The surface covered by this antibody Fv spans helices, a strand and adjoining loops of a Streptococcus toxin from the RelE/ParE family of type II toxin-antitoxin systems. It mixes lysines and arginines with polar and hydrophobic side chains. Every structure and outcome here comes from computation, so the rankings reflect predicted interfaces and no measured affinity.

Target sequence: MEKYRVIISPKLIEQIKSIRDYVANVKLSPETAERLVTAIFDEIESLELFPERGFDADEKIGVKIDKNGRSSRGIIIQNGKYIVIYTVNQEEHIVEVAFLFSSKTDYAKLFR

Starting Fv: VH: QITLKESGPTLVKPTQTLTLTCTFSGFSVDDADVGVSWIRQPPGKALEWLASIDFDDEKYYNPSLKSRLTVTKDTSKNQVVLTMTNMDPVDTATYYCARPKNNSINYWGQGTLVTVSS VL: DIQMTQSPSSLSTSVGDRVTITCRASQDIEGALAWYQQKPGKAPKLLIYDAKLLASGVASRFSGSGSGTDFTFTISSLQPEDVATYFCQQNWDGVITFGQGTKLEIK

Co-folded model of the target and the binder:
């Protein structure tokens, strides 16, 4: 079984921090926010195995998402709350995780 | 150790309202990577999801049953409550509370059989 | 409304045989597919999540494959303790539906 190295973009880290801050200060508590962040990272790290399992994100959104033209894939995490978008470099065994979006927003607008 | 346990009446008359309580330990209903789901299974038949409630109090209902269902949580008691109105004999089933995680359900209560009969 | 169609509805085979069960979704569910084992009188047990990932503590003879609308569950070599009913489950957009189940028996 081949394991991939999962690399998380600075943009994605900012998106996770925004979710943490919202949960900690507006919705619930710092303790709950920390558990959410841990769970999100754990689900992203699951891409170390079978990263080709994700859906075709370019097809779903209708545009090439990656500015360098690489094929983008996506997975659903947190029981449907978020979509994580990434690219797979099979030759180097690297997964580059680029974005996290709420599944309830029209995130496709950001790429048009 | 993570556990979930269903409690409530085992016999309900037609037209009555069923109230079931899920009590859990080993995790909090406010844990952000988890929520609680209610699922039922009529004897010898398929599983049917009823409702879910997550850490931020967002609620999800089976569209075919949503007019009859209410799910709420009480964080101080580590409990989730399901209410189902206008019970009918076809609603006879084993009712489970369960912990969703990773787009699936990784922990299930033992289930409670609820019989709807005159 | 997403419907999950499972086949076969029942299967009888021998210890050591390869078992294949299929699940078809009425629309693309983006790989959010789980497989469960349920023995009589017991709650279901999670085996596979996200179509292909093995749940913790589950034997490696169990595997999942597929994407889009067509998914397959495989037992590479049937063991006596694998006699059970198997269900698929989807969780697209917070709405959960289950397949009708496949009853697996040993000849």
């Amino acid at each position: 079984m081949e394991k991939y190295r999962v690399i998380i973009s600075p943009k994605l880290i900012e998106q996770i921090k925004s979710i943490r801050d919202y949960v900690a200060n507006v919705k619930l508590s710092p303790e709950t926010a920390e558990r959410l962040v841990t769970a999100i990272f754990d689900e992203i790290e699951s891409l170390e195995l079978f990263p080709e399992r994700g859906f075709d994100a370019d097809e779903k959104i209708g545009v090439k998402i990656d500015k360098n033209g690489r094929s983008s894939r996506g997975i659903i995490i947190q029981n449907g709350k978020y979509i994580v978008i990434y690219t797979v470099n099979q030759e180097e065994h690297i997964v580059e995780v680029a974005f996290l979006f709420s599944s309830k927003t029209d995130y496709a607008k950001l790429f048009r | 150790q993570i556990t979930l346990k269903e409690s409530g009446p085992t016999l309900v008359k037609p037209t009555q309202t069923l109230t079931l309580t899920c009590t859990f330990s080993g995790f909090s209903v406010d844990d952000a990577d988890v929520g609680v789901s209610w699922i039922r299974q009529p004897p010898g038949k398929a599983l049917e999801w009823l409702a879910s409630i997550d850490f931020d109090d967002e609620k999800y209902y089976n569209p075919s049953l949503k007019s009859r269902l209410t799910v709420t949580k009480d964080t101080s008691k580590n409990q989730v409550v399901l209410t189902m109105t206008n019970m009918d004999p076809v609603d006879t089933a084993t009712y489970y509370c369960a912990r969703p995680k990773n787009n699936s359900i990784n922990y299930w209560g033992q289930g409670t059989l609820v019989t709807v009969s005159s | 409304d997403i419907q999950m169609t499972q086949s076969p509805s029942s299967l009888s085979t021998s210890v050591g045989d390869r078992v294949t069960i299929t699940c078809r979704a009425s629309q693309d569910i983006e790989g959010a597919l789980a497989w469960y084992q349920q023995k009589p009188g017991k709650a279901p047990k999670l085996l596979i999540y996200d179509a292909k990932l093995l749940a913790s503590g589950v034997a490696s003879r169990f595997s999942g494959s597929g994407s889009g609308t067509d998914f397959t569950f495989t037992i590479s070599s049937l063991q006596p303790e694998d006699v059970a009913t198997y269900f698929c489950q989807q969780n697209w957009d917070g709405v959960i539906t289950f397949g009708q189940g496949t009853k697996l028996e040993i000849k």

Residues are numbered sequentially along each chain, without an antibody numbering scheme. Binder residues carry the label VH or VL, and all others belong to the target. The starting Fv is the first baseline.

Design 1 makes VL Gly94Leu in CDR-L3, where the glycine grazes target Asn79. Predicted binding is reduced, and the baseline stays. The variant cannot be placed reliably, so its contacts are unknown. The loop may need the small size or backbone freedom of glycine.

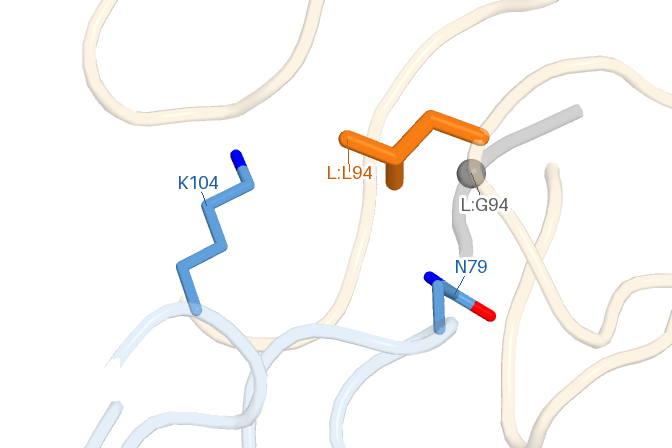
VL Gly94Leu near target Asn79 and Lys104, with the old side chain in gray, the new one in orange and target residues in blue. Dashes in these pictures mark polar contacts in a single prediction; the text counts only contacts that most of the models share.

Design 2 combines VH Asp54Gln + VL Leu53Phe + VL Asp93Gly. In the baseline, VH Asp54 of CDR-H2 forms a salt bridge with target Lys81, VL Leu53 of CDR-L2 lies against Arg53, and VL Asp93 of CDR-L3 has no lasting contact. The combination ranks better and becomes the baseline.

VH Gln54 now hydrogen-bonds to the Asn79 backbone, VL Phe53 reaches Phe50 as well as Arg53, and VL Gly93 brushes Gly80 and Ser103. Elsewhere, VH Asp33 and VH Lys101 gain backbone hydrogen bonds to Asn79, while some packing against Arg35 and Lys27 is lost. Aromatic contact and better hydrogen bonding plausibly both help, but no single mutation can take the credit.

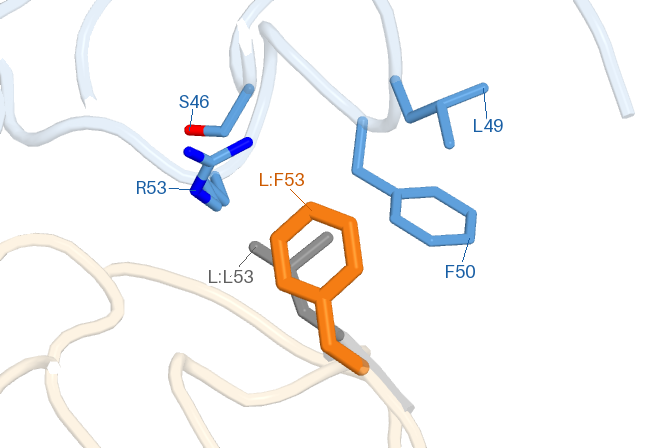
VL Leu53Phe with target Ser46, Leu49, Phe50 and Arg53.

Design 3 is VH Asp33Asn in CDR-H1. The aspartate rests on target Ala39 and makes backbone hydrogen bonds to Gln78 and Asn79. The variant comes out far behind in the prediction and is dropped. No dependable pose emerges, but the two side chains are so alike in size that charge or hydrogen-bonding pattern is the likely cause.

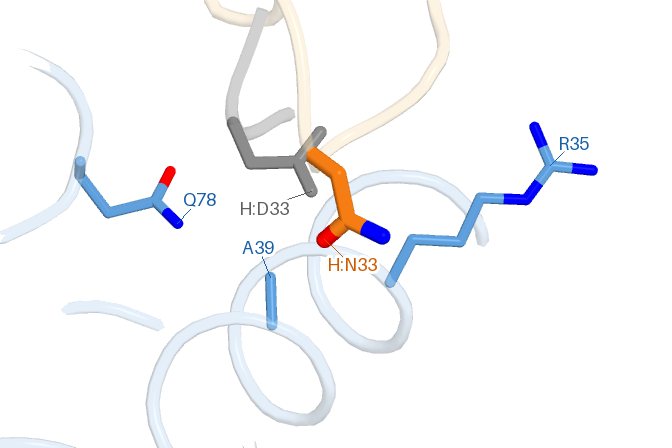
VH Asp33Asn with target Arg35, Ala39 and Gln78.

Design 4, VH Gln54Glu, alters the glutamine that bonds to the backbone of target Asn79. It underperforms in silico, and the glutamine stays. Its placement is uncertain. One possible reason for the loss is that glutamate, unlike glutamine, cannot donate a hydrogen bond to a backbone carbonyl.

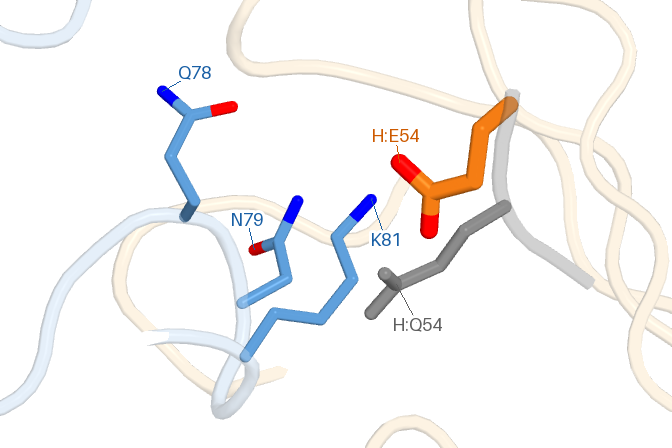
VH Gln54Glu with target Gln78, Asn79 and Lys81.

Design 5 introduces VL Ala32Leu at a CDR-L1 position that makes no consistent contact with the target. It ranks far worse and is set aside. There is no trustworthy pose to inspect, though a larger side chain could crowd the neighboring loops or the target even where alanine touches little.

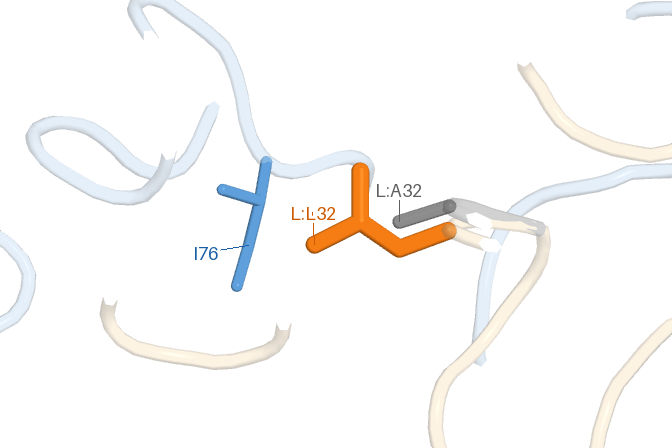
VL Ala32Leu near target Ile76, overlaid on the baseline pose.

Design 6 makes VH Asp31Ser in CDR-H1, where the aspartate pairs with target Arg35 in a salt bridge. Predicted binding is sharply reduced, so the aspartate is kept. The complex is too uncertain to read, but loss of the charge pair is a reasonable inference.

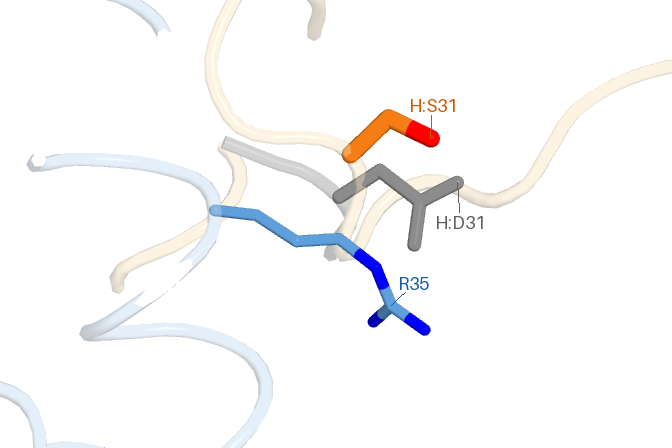
VH Asp31Ser beside target Arg35.

Design 7 is VH Asp56Lys in CDR-H2. The aspartate has a backbone hydrogen bond to target Lys27 and a salt bridge with Lys81. The mutation is predicted to weaken binding greatly and is discarded. Although the pose is unresolved, a positive charge near two lysines probably replaces attraction with repulsion.

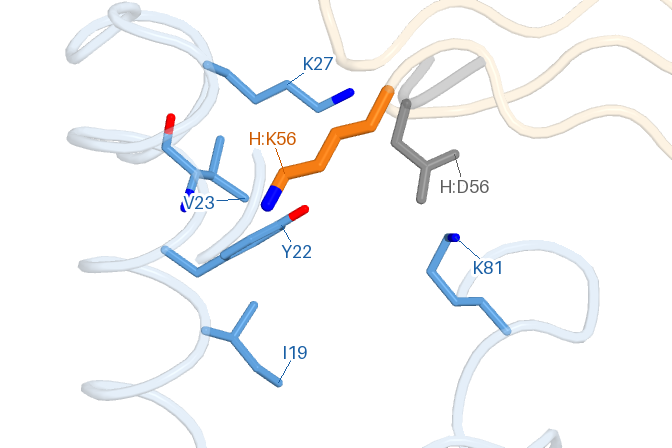
VH Asp56Lys overlaid on the baseline pose, with target Tyr22, Val23, Lys27 and Lys81.

Design 8 combines VH Asp31Glu + VH Ala32Ser + VL Gly94Lys. The aspartate pairs with target Arg35, the alanine sits against Arg35 and Leu36, and the glycine skims Asn79 and Gly80. The set falls far behind the baseline, and none of it is kept. It yields no reliable structure. A longer acid, a hydroxyl beside Leu36 or another bulky replacement for the glycine could each be responsible.

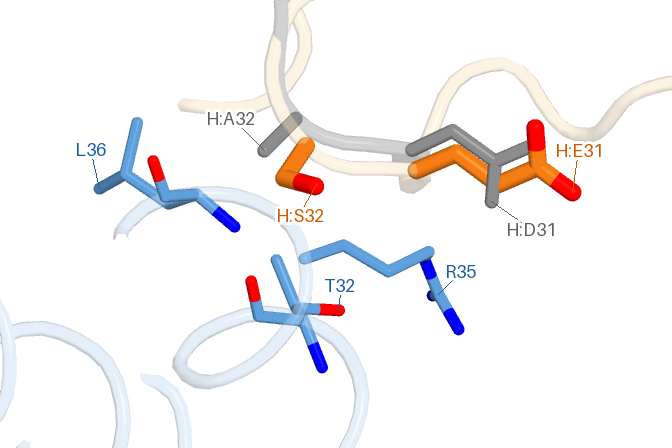
VH Asp31Glu + VH Ala32Ser overlaid on the baseline pose, with target Thr32, Arg35 and Leu36.

Design 9 makes VH Gln54Asp + VL Ala51Thr + VL Phe53Val. The glutamine bonds to the backbone of target Asn79, the CDR-L2 alanine has no regular partner, and the phenylalanine covers Phe50 and Arg53. This design ranks worse, leaving the baseline in place. Its contacts cannot be assigned. It removes two side chains introduced in design 2, which fits a contribution from either, but the threonine may also carry a cost.

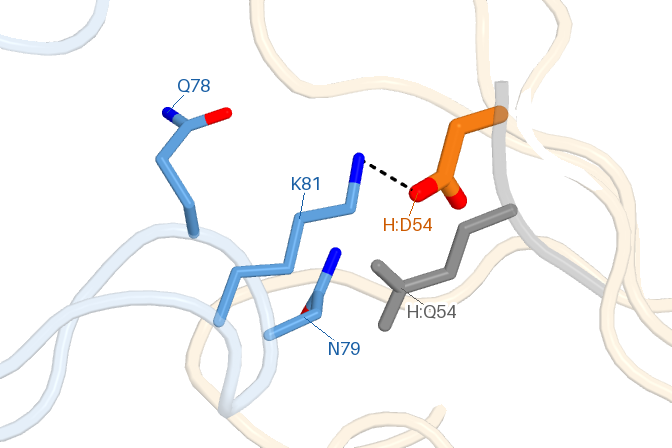
VH Gln54Asp with target Gln78, Asn79 and Lys81.

Design 10 is VH Pro100Leu in CDR-H3, where the proline only just reaches target Asn79. Predicted binding is improved, and the leucine joins the baseline. It fits against Asn79, while VL Asn91 gains a hydrogen bond to that residue's backbone and VL Gly93 gains a backbone bond to Ser103. In exchange, VH Lys101 and VH Asn103 give up hydrogen bonds to the target. Leucine probably fills the space more fully, and removing the proline ring may let the loop resettle.

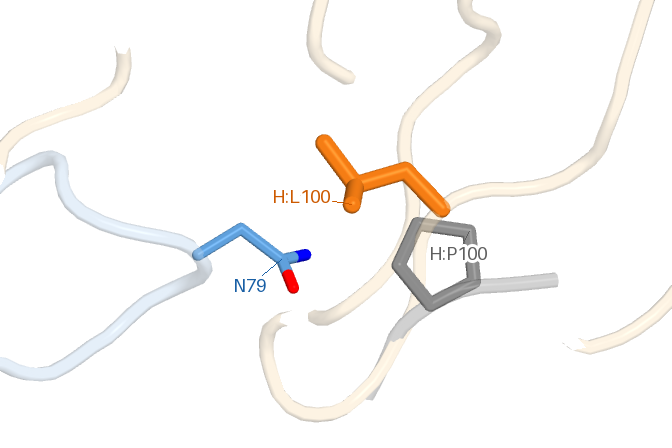
VH Pro100Leu beside target Asn79.

Design 11 applies VH Asp33Asn to this baseline, in which the aspartate has a backbone hydrogen bond to target Asn79. It underperforms and is not carried forward. The asparagine keeps that bond, adds one to Gln78 and touches Glu43. However, the pose shifts: VH Ala32 leaves Arg35, and VH Gln54 loses its bonds to Lys81 and the Asn79 backbone, turning to the Asn79 side chain. The new contacts apparently do not repay the displaced ones.

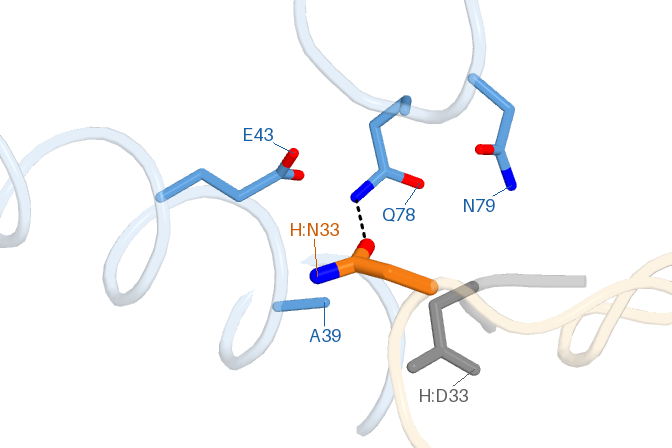
VH Asp33Asn with target Ala39, Glu43, Gln78 and Asn79.

Design 12, VH Ala32Leu, changes the CDR-H1 alanine that lies against target Arg35. It ranks far worse, and alanine stays. The prediction settles on no clear arrangement, but leucine may be too large to sit this close to the target helix.

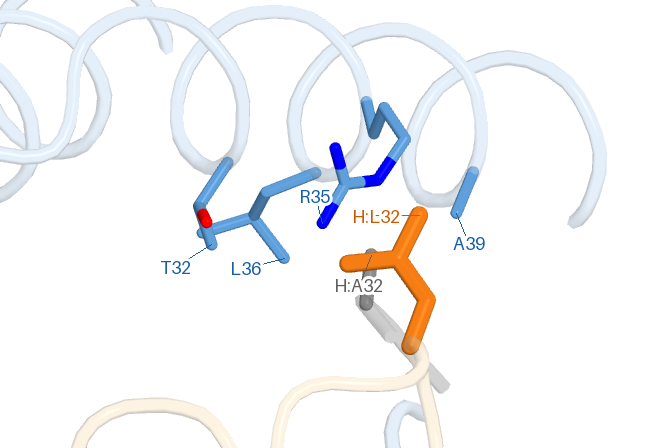
VH Ala32Leu with target Thr32, Arg35, Leu36 and Ala39.

Design 13 makes VL Glu30Ile in CDR-L1. This glutamate pairs with target Lys60 in the starting Fv, but in the current baseline it lies against Ile75. The variant comes out far ahead in the prediction and becomes the baseline.

The isoleucine itself only brushes target Phe55. Across the interface, VH Asp33 gains contact with Ala39, VH Gln54 with Lys81 and VH Phe55 with Leu28, while the losses include a salt bridge from VH Glu58 to Lys27. The light local contact does not explain so large a gain. Removing a charge near hydrophobic residues, with the target's acidic Asp56 and Glu59 in the same region, may let the whole Fv seat better.

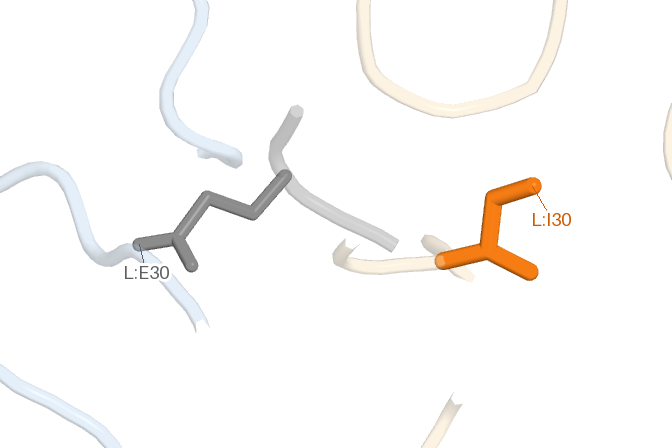
VL Glu30Ile, with the earlier binder overlaid on the new pose and no target residue close enough to be drawn.

Design 14 combines VH Ala32Leu + VH Asp33Asn + VL Trp92Leu. The alanine contacts target Arg35 and Leu36, the aspartate meets Ala39 and Asn79, and the CDR-L3 tryptophan spans Phe55, Lys60 and Ile76. Predicted binding is greatly reduced, and all three are dropped. In a shifted pose, VH Leu32 moves along the helix to Thr38 and Ala39, VH Asn33 meets Glu43 and Gln78, and VL Leu92 touches Ser103. VH Gln54 loses its bonds to Lys81 and the Asn79 backbone. Both the shift and the missing aromatic surface may matter, although the tryptophan's share is not isolated.

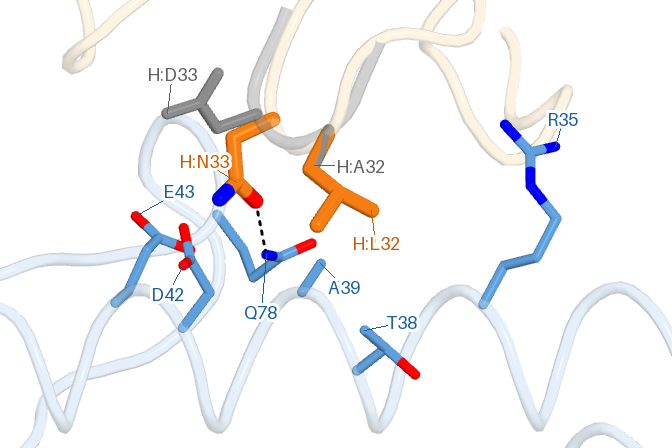
VH Ala32Leu + VH Asp33Asn with target Arg35, Thr38, Ala39, Glu43 and Gln78, the earlier binder overlaid on the new pose.

Design 15 takes VH Asp33Asn alone, with the aspartate now resting on target Ala39 and bonding through its backbone to Asn79. It comes out behind, and the baseline holds. As in design 11, the asparagine reaches Glu43 and Gln78 and the pose moves, here pulling VH Ala32 off Arg35 and Leu36. The aspartate's charge may help hold the loop in register by disfavoring a slide toward Glu43.

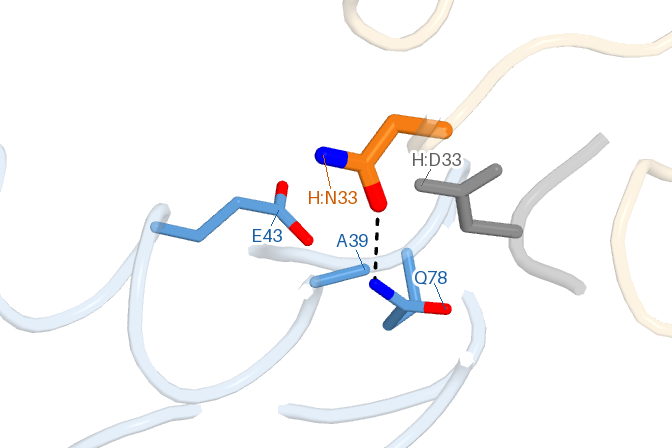
VH Asp33Asn with target Ala39, Glu43 and Gln78.

Design 16 returns to VL Ala32Leu, at an alanine that now lightly touches target Ile76. It underperforms by a wide margin and is discarded. Leucine makes fuller contact with Ile76, and new salt bridges form with Lys27. Yet VH Ala32 loses Leu36, VH Asp33 loses Ala39, and VH Gln54 loses its bond to the Asn79 backbone. Extra bulk on VL seems to disturb the fit of VH, which would also suit the result of design 5.

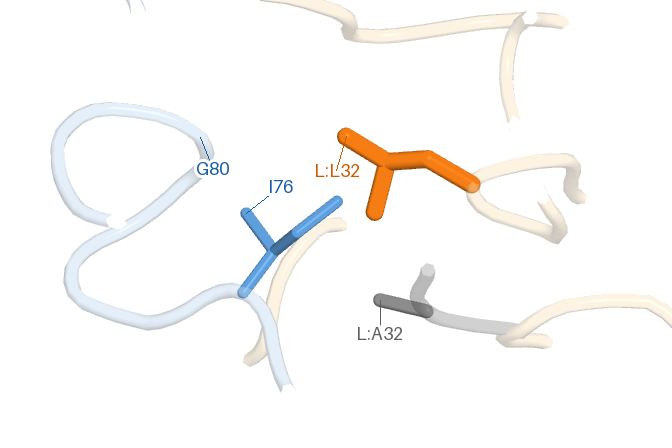
VL Ala32Leu with target Ile76 and Gly80.

Design 17 is VL Asn91Val in CDR-L3, where the asparagine makes glancing contact with target Ile76, Asn79 and Gly80. The mutation is predicted to weaken binding substantially, so asparagine remains. Valine sits against Asn79 and Gly80, and the contacts do not account for the loss. A polar amide may suit this stretch of backbone better than a branched hydrocarbon.

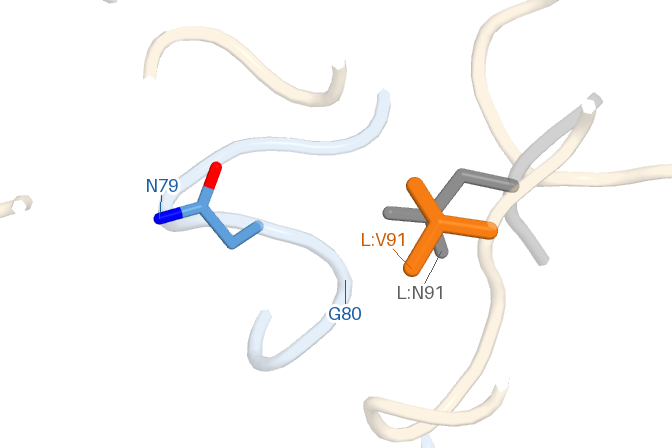
VL Asn91Val with target Asn79 and Gly80.

Design 18 makes VH Ala32Leu alone, with the alanine lying against target Arg35 and Leu36. It ranks far worse and is not kept. The pose shifts, bringing leucine to Thr38 and Ala39 and VH Asp33 close to the like charge of Glu43. VH Gln54 loses its bonds to Lys81 and the Asn79 backbone. Together with designs 12 and 14, this suggests that the baseline pose has no room for leucine here.

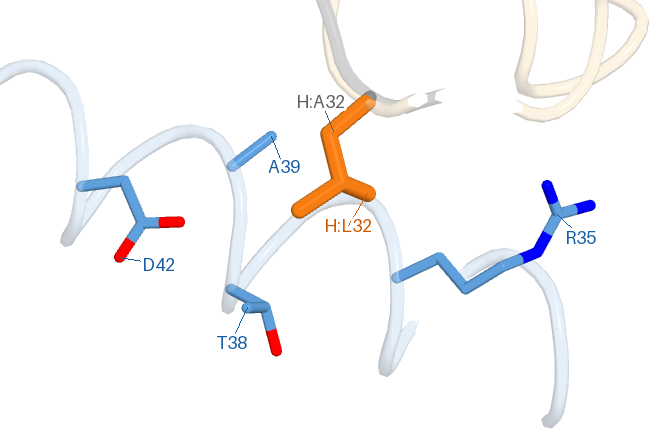
VH Ala32Leu with target Arg35, Thr38, Ala39 and Asp42, the earlier binder overlaid on the new pose.

The best overall is design 13, which carries VH Asp54Gln + VH Pro100Leu + VL Glu30Ile + VL Leu53Phe + VL Asp93Gly. It ranks far better than the starting Fv, and its interface is predicted with confidence.

Final Fv: VH: QITLKESGPTLVKPTQTLTLTCTFSGFSVDDADVGVSWIRQPPGKALEWLASIQFDDEKYYNPSLKSRLTVTKDTSKNQVVLTMTNMDPVDTATYYCARLKNNSINYWGQGTLVTVSS VL: DIQMTQSPSSLSTSVGDRVTITCRASQDIIGALAWYQQKPGKAPKLLIYDAKFLASGVASRFSGSGSGTDFTFTISSLQPEDVATYFCQQNWGGVITFGQGTKLEIK

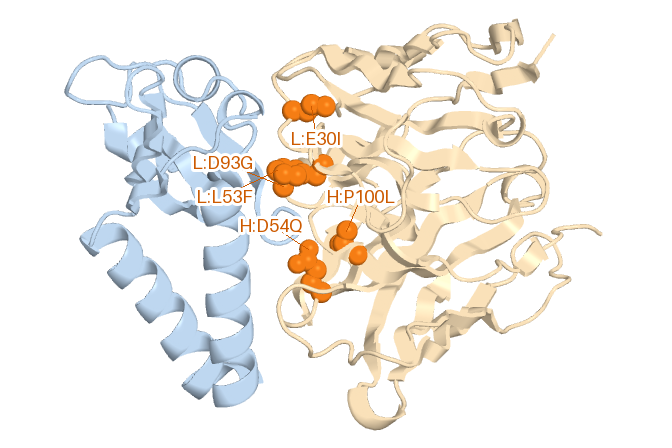
The final complex, with the target in pale blue, the binder in pale orange and side chains that differ from the start as orange spheres.

The predictions favor a binder that surrounds the target segment from Ile76 to Lys81 with hydrogen-bonding groups, centered on Asn79. VH Asp33, VH Gln54, VH Asn102 and VH Asn103 all bond to that residue, and VH Leu100 fills the space beside it. Neutral amides are preferred at VH 54 and VL 91, over glutamate and valine respectively. Acids suit the surrounding basic residues: VH Asp56 pairs with Lys81 and VH Glu58 with Lys104. VH Asp31 is also favored over serine, although its salt bridge to Arg35 is not among the final contacts.

On the VL side, the modelled interface is more hydrophobic. VL Phe53 covers Leu49, Phe50 and Arg53, and VL Trp92 covers Phe55, Lys60 and Ile76, though neither aromatic is tested alone. Isoleucine is strongly preferred to glutamate at VL 30, next to the contact of VL Ile29 with Phe55 and Glu59.

The changes to avoid, by these predictions, are bulk at VH 32, VL 32 or VL 94, a positive charge at VH 56, and asparagine in place of VH Asp33. Several of these gain a local contact while displacing others, so the favored side chain is the one that lets both chains stay seated around target Asn79.